User: The target is a DUF4926 domain-containing protein from Gemmataceae.

Target sequence: MHTLVAHTKFTFGDRVRFDSEVQKCNGTGEILAITVEVDGSINYLISVPDTEYLYAGILEEEIALLEKDE

Starting nanobody, numbered sequentially along the chain: QVQLVESGGGVVQTGDSLMLSCTVSGHISRYSPVGWFRQTPRKQREFVAAILQRYNLEIYGNSVKGRFTVSRDNAKNMVYLRMNSLKPEDTAVYFCAVQLNPYIIRLSPSGADYWGQGTQVTVSS

This is the structural model for those sequences.
């Protein structure tokens, strides 16, 4: 058994806005999965529930947290 | 090339459980999403469940969440749908489907690249 420790800007369930030039997509959604690549880079799987789309491979720099409206 | 064959359908009573199987023939990546859809005669196919094996993640439609479980056995090239606490509203033809693109994942019928022929599930009151 091995343990991986990664420091990520976002975590599971975070509501986010994303705009990815690499994946040619944008929107708002929820973080469902986090991938750590062999070089240590981080990418995300984001669910956009009302469109029934999930977008993989979204980079940390392509994402921002959604602020709660007060 | 890719063929999907569903089995396990039948007539059951309200409250019963049933397990559907989908045999996947041909070559698909283990990262290709596999899912279940269902259709009644007067409605479009609706999403039931999908397994995203790359992420060890299961996605369910709201009407079946908590009652249905999807799973995959790669050694047997099988995908399963276990349906618990069945209701008359679950009566439909159930289809297995595969989406080849693992990066832009759609949980709607338009996202599926291959379909099975379907298996009937009928739930009596």
């Amino acid at each position: 058994m091995h343990t991986l420790v990664a420091h990520t800007k976002f975590t599971f369930g975070d509501r986010v806005r994303f705009d990815s030039e690499v994946q040619k997509c944008n929107g708002t959604g929820e973080i469902l999965a986090i991938t750590v690549e062999v070089d240590g880079s981080i990418n995300y799987l984001i669910s956009v529930p009302d469109t029934e789309y999930l977008y993989a491979g979204i980079l940390e720099e392509e994402i921002a947290l959604l602020e709660k409206d007060e | 090339q890719v063929q999907l064959v569903e089995s396990g359908g039948g007539v059951v009573q309200t409250g019963d459980s049933l397990m559907l199987s989908c045999t996947v023939s041909g070559h698909i990546s283990r990262y290709s999403p596999v899912g279940w859809f269902r259709q009644t005669p007067r409605k479009q196919r609706e999403f039931v469940a999908a397994i995203l094996q790359r992420y060890n993640l299961e996605i369910y439609g709201n009407s079946v969440k908590g009652r249905f479980t999807v799973s995959r056995d790669n050694a047997k090239n099988m995908v399963y749908l276990r349906m618990n606490s069945l209701k008359p509203e679950d009566t439909a033809v159930y289809f297995c489907a595969v989406q080849l693109n693992p990066y832009i994942i759609r949980l709607s019928p338009s996202g599926a690249d291959y379909w099975g022929q379907g298996t009937q599930v009928t739930v009596s009151s």

Reply: All structures and binding effects here come from computed models of the complex, not from measurements.

User: I'm thinking about I28->V in the binder's CDR1. The starting design, our first template, has no reliable pose to show what I28 touches. Worth it?

Reply: Not for binding; no change is expected. V28 is one carbon smaller and makes no consistent contact with the target.

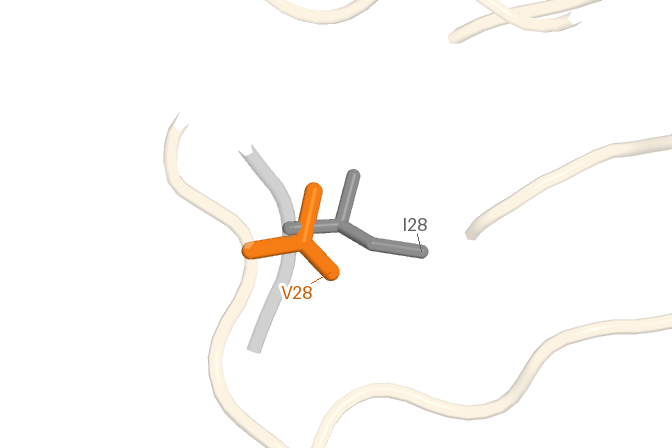
I28->V, with no target residue near enough to draw; close-ups show old side chains in gray, new ones in orange and target residues in blue. The close-ups each come from a single predicted structure, whose polar contacts are dashed; the text goes by what most predictions agree on, which may be fewer bonds.

User: Should Y55->D in CDR2 and Y103->P in CDR3 go in together? Neither tyrosine has known contacts.

Reply: No; the pair is predicted to undermine binding. The pose stays uncertain, and with two aromatic rings removed at once, neither substitution can be blamed alone.

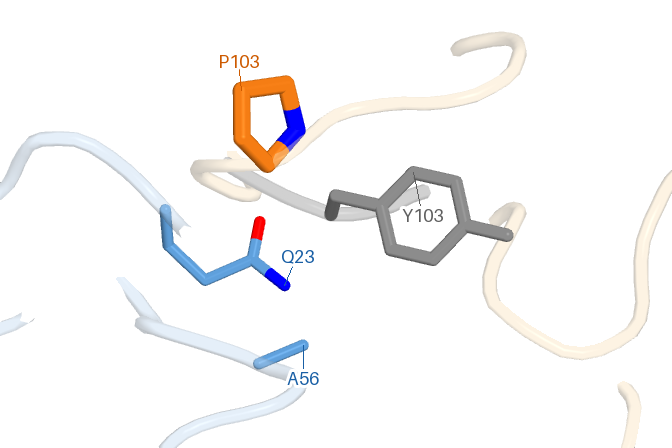
Y103->P with target Q23 and A56.

User: Does Y55->R alone weaken the interaction, with that tyrosine's partners still unknown?

Reply: Yes, the modelled interaction weakens. No dependable pose emerges, but position 55 may prefer a ring to a charged side chain.

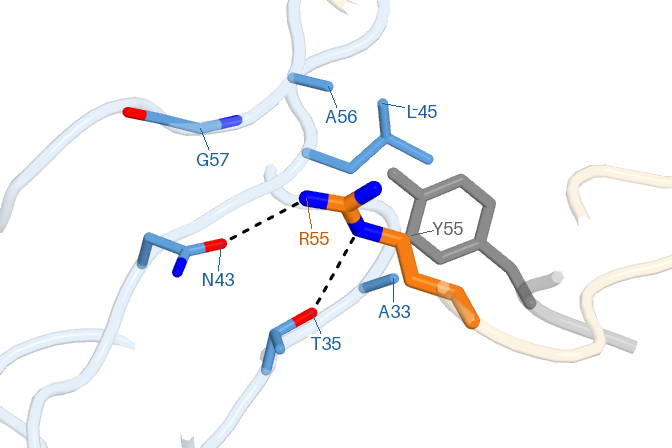
Y55->R with target A33, T35, N43, L45, A56 and G57.

User: Is Y103->L worth trying? This CDR3 tyrosine is also still unplaced.

Reply: Not for binding, which is predicted to stay about level. L103 only grazes target A56, and the ring seems dispensable in this template.

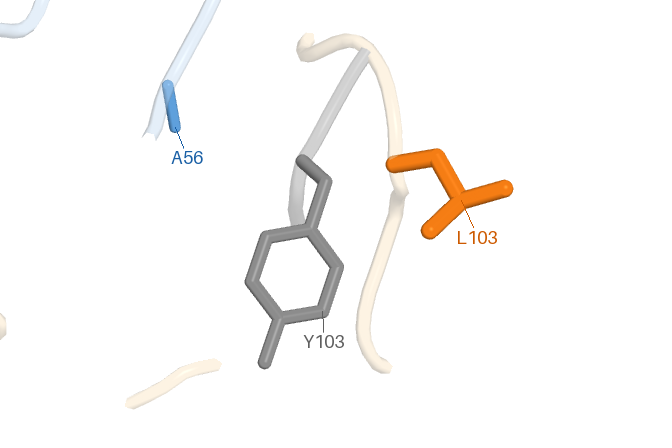
Y103->L with target A56.

User: Should P102->W go in next door, where the proline has no established contacts?

Reply: It's optional; predicted binding seems unaffected. Despite its size, W102 just brushes target A56, so the extra bulk probably buries little surface.

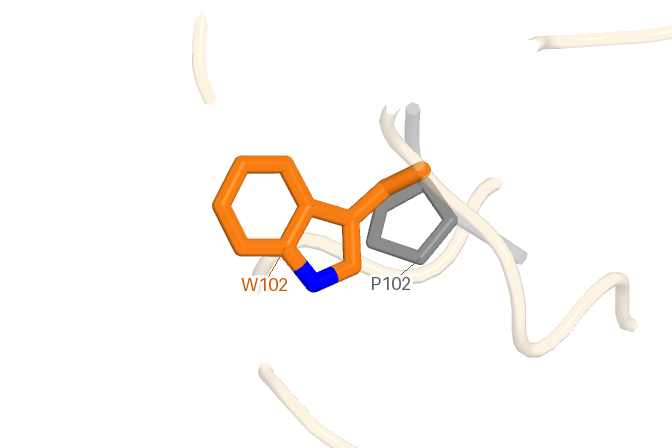
P102->W, with no target residue in drawing range.

User: Do L57->G in CDR2 and Y103->F in CDR3 weaken the interaction? We can't place either original residue.

Reply: No, it is essentially unaffected in the prediction. The pose remains unresolved, so contacts can't tell us whether losing the leucine side chain or the tyrosine hydroxyl matters individually.

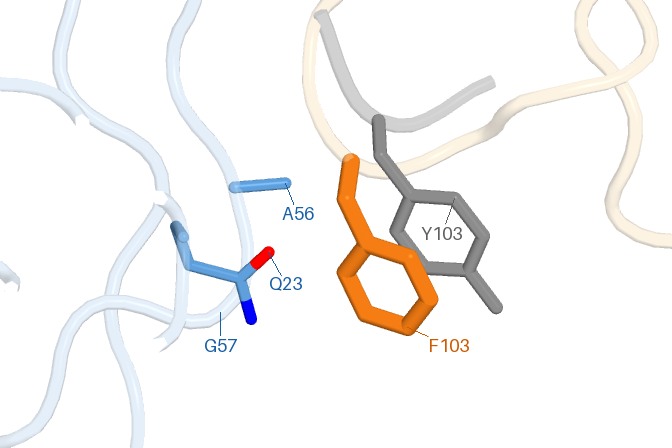
Y103->F with target Q23, A56 and G57.

User: What about R106->L in CDR3, whose arginine has no defined partner so far? Worth it?

Reply: Probably not; little change in binding is expected. L106 rests against target E52 and Y53, but trading a charge for this nonpolar contact brings no evident gain.

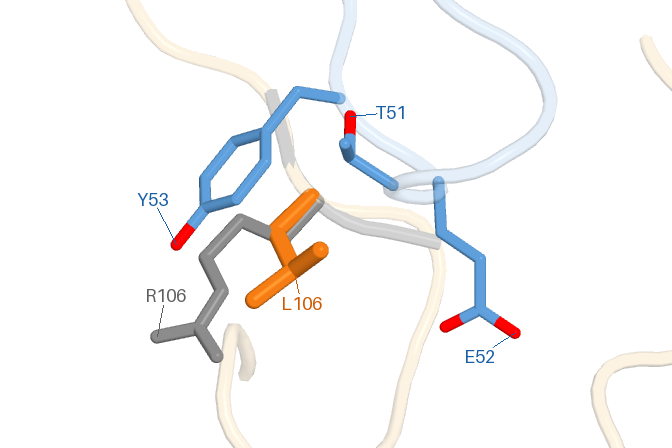
R106->L with target T51, E52 and Y53.

User: Should I104->F be included? The contacts of this CDR3 isoleucine are undetermined.

Reply: You can take it or leave it; computed binding is about the same. The larger hydrophobic side chain doesn't settle the pose.

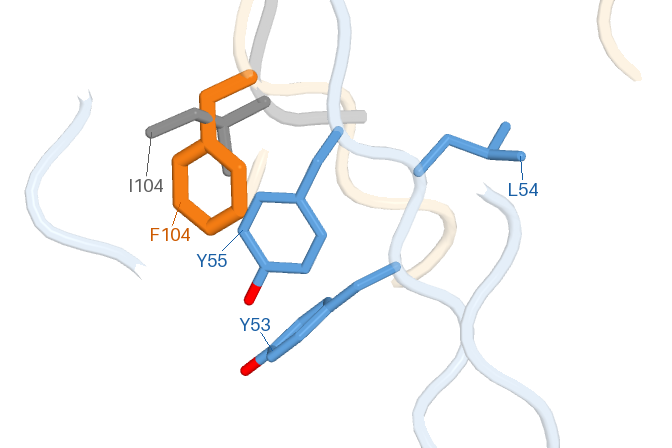
I104->F with target Y53, L54 and Y55.

User: Does S108->R, at another unplaced CDR3 position, weaken the interaction?

Reply: No, the predicted interaction is much as before. Arginine could pair with an acidic residue, but there is no trustworthy pose to show that. The template is still the starting design.

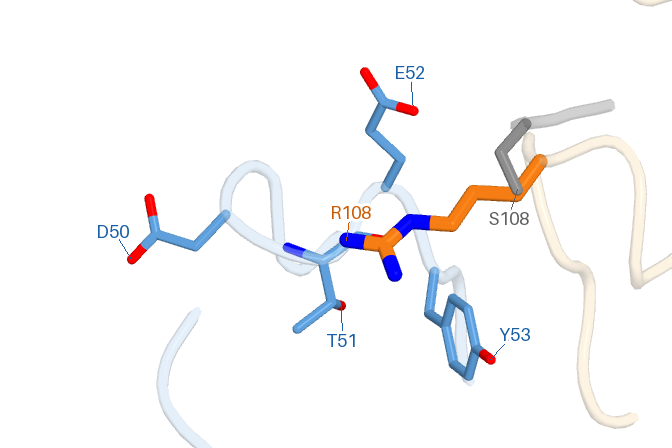
S108->R with target D50, T51, E52 and Y53.

User: I'm considering S110->G, further along CDR3, again with no known contacts. Worth it?

Reply: Probably, yes. A gain in binding is predicted, and this becomes the template, now with a pose we can read. G110 has no lasting contact with the target, so contacts don't explain the gain. Glycine allows backbone angles that serine disfavors, which may help the loop settle.

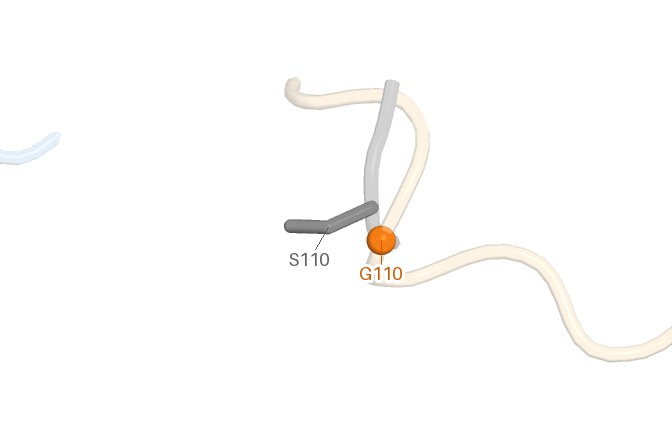
S110->G, with no target residue close enough to show.

User: In this template, binder Y55 lies against target A33 and L45. Should Y55->K go into the next design?

Reply: No; it is predicted to hurt binding, and the pose becomes unreliable again. A33 and L45 form a nonpolar patch on the target's strands, where burying a charge is probably costly. That would also fit the earlier arginine and aspartate variants.

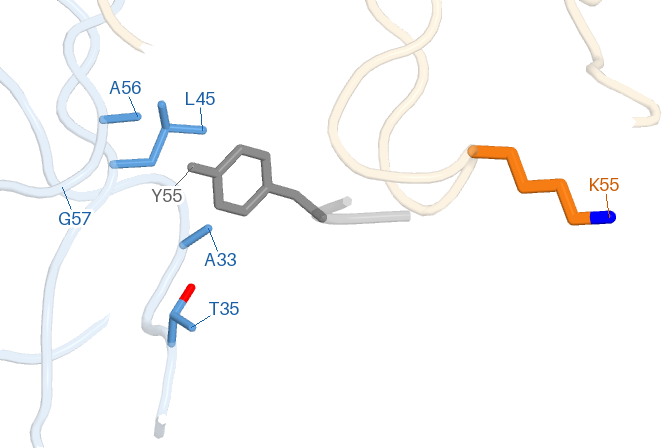
Y55->K, laid onto the earlier design's pose, with target A33, T35, L45, A56 and G57.

User: Does Y55->F, at that same contact with A33 and L45, weaken the interaction?

Reply: No, the modelled interaction tightens greatly, and this is the new template. F55 keeps both contacts and adds target A56. Phenylalanine is tyrosine without the hydroxyl, so the patch appears to favor a ring with no polar group to bury.

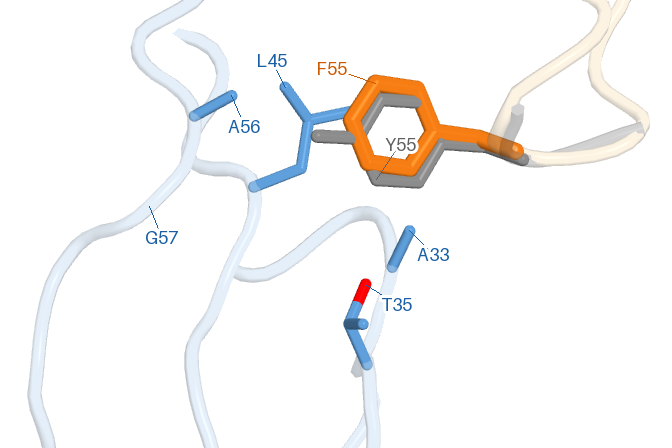
Y55->F with target A33, T35, L45, A56 and G57.

User: How about I28->V together with S32->Y in CDR1? Neither current residue touches the target consistently. Worth it?

Reply: Not for binding; no real change is expected. V28 and Y32 don't engage the target either, so both are left out of the template.

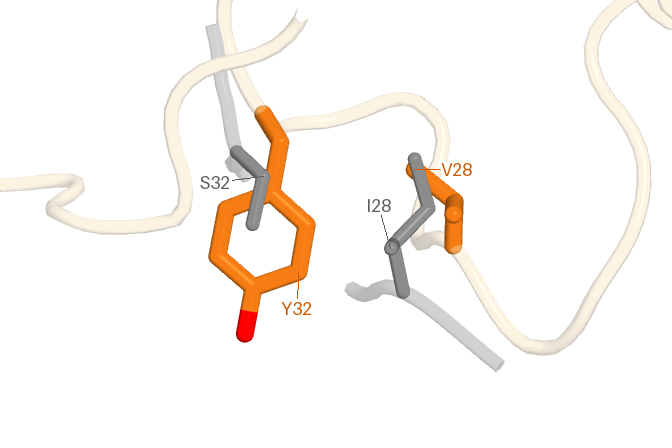
I28->V and S32->Y, with no target residue near enough to draw.

User: Should I59->T in CDR2 and L107->K in CDR3 go in? Both current residues sit against target L54, and L107 also contacts target E52, including a hydrogen bond between their backbones.

Reply: No; predicted binding falls sharply, and no convincing pose survives. Both substitutions put polar groups where hydrophobic side chains covered L54, which likely disrupts that cluster. The nearby acidic E52 apparently doesn't rescue the lysine, though the two effects can't be separated.

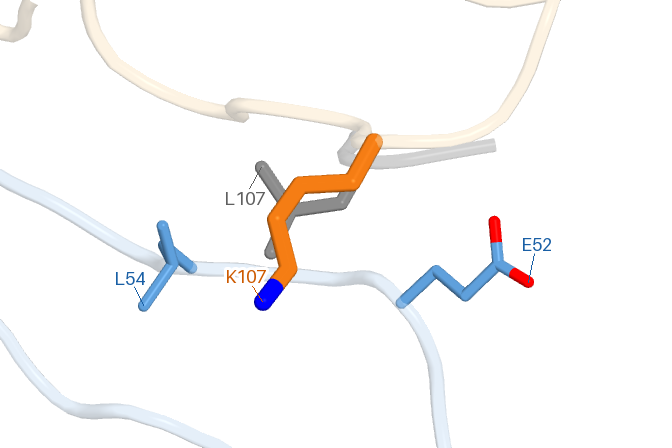
L107->K with target E52 and L54.

User: Binder S108 only lightly touches target E52. Does S108->G weaken the interaction?

Reply: Yes, the predicted loss is large. G108 makes a backbone hydrogen bond to E52, so the contacts alone don't account for it. Glycine may loosen a stretch of loop that needs to hold its shape. Arginine, which adds no such backbone freedom, is tolerated here, although in the starting template with its uncertain pose.

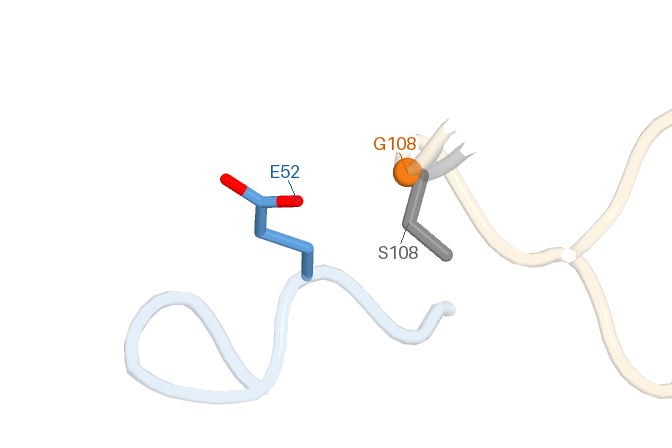
S108->G with target E52.

User: I'm thinking about S32->Y in CDR1 with P102->I in CDR3. S32 has no stable target contact, and P102 grazes target A56. Worth it?

Reply: Probably, yes. Binding is predicted to improve, and both join the template. Y32 still makes no steady contact, and I102 still only skims A56. The visible change is at binder R106, which gives up a hydrogen bond to target Y53 and gains packing and a salt bridge with target E52.

Replacing proline may let CDR3 shift, though tryptophan at 102 brings no gain in the starting template. S32->Y also brings none alongside I28->V, but neither of this round's substitutions is tested alone, so the credit belongs to the pair.

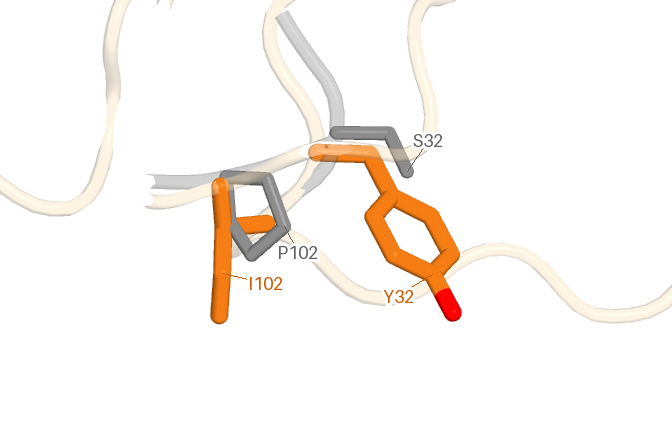
P102->I and S32->Y, with no target residue in drawing range.

User: Which design is best overall?

Reply: The one carrying S32->Y, Y55->F, P102->I and S110->G. It is predicted to bind far better than the start, and its modelled interface is confident.

Final sequence: QVQLVESGGGVVQTGDSLMLSCTVSGHISRYYPVGWFRQTPRKQREFVAAILQRFNLEIYGNSVKGRFTVSRDNAKNMVYLRMNSLKPEDTAVYFCAVQLNIYIIRLSPGGADYWGQGTQVTVSS

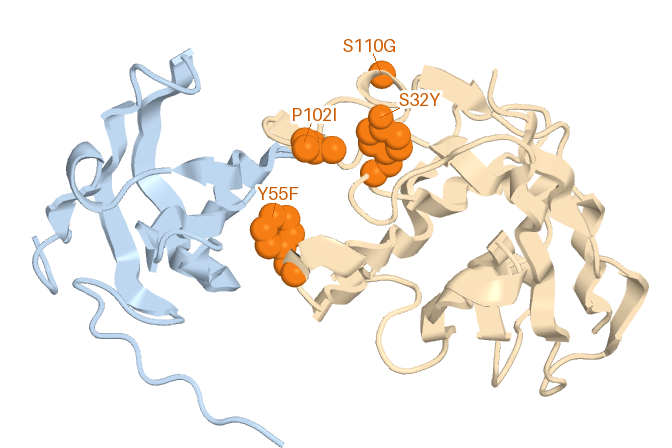
The whole final complex, with the target in pale blue, the binder in pale orange and the side chains that differ from the start as orange spheres.

User: So what does this target want from a binder?

Reply: The predictions favor a CDR3 that runs alongside the target's stretch from E52 to A56, much like an extra strand. Binder Y103, I105 and L107 form backbone hydrogen bonds with target A56, L54 and E52, respectively. Hydrophobic side chains surround this pairing: binder I59, I105 and L107 cover target L54, binder I104 meets target Y53 and Y55, and binder Y103 lies against target Q23, A56 and G57.

In CDR2, the clearest preference is for phenylalanine at 55, over target A33, L45 and A56, with binder L57 resting on target L32. At the polar end of the site, target E52 takes a salt bridge from binder R106 and a hydrogen bond from binder S108. Glycine at binder position 110 seems to help indirectly.

The models argue against charge at binder position 55, polar replacements at 59 and 107 together, and glycine at 108. Substitutions at 57, 103, 104 and 106 that look neutral come from a template without a reliable pose, so that tolerance may not carry over to the final design.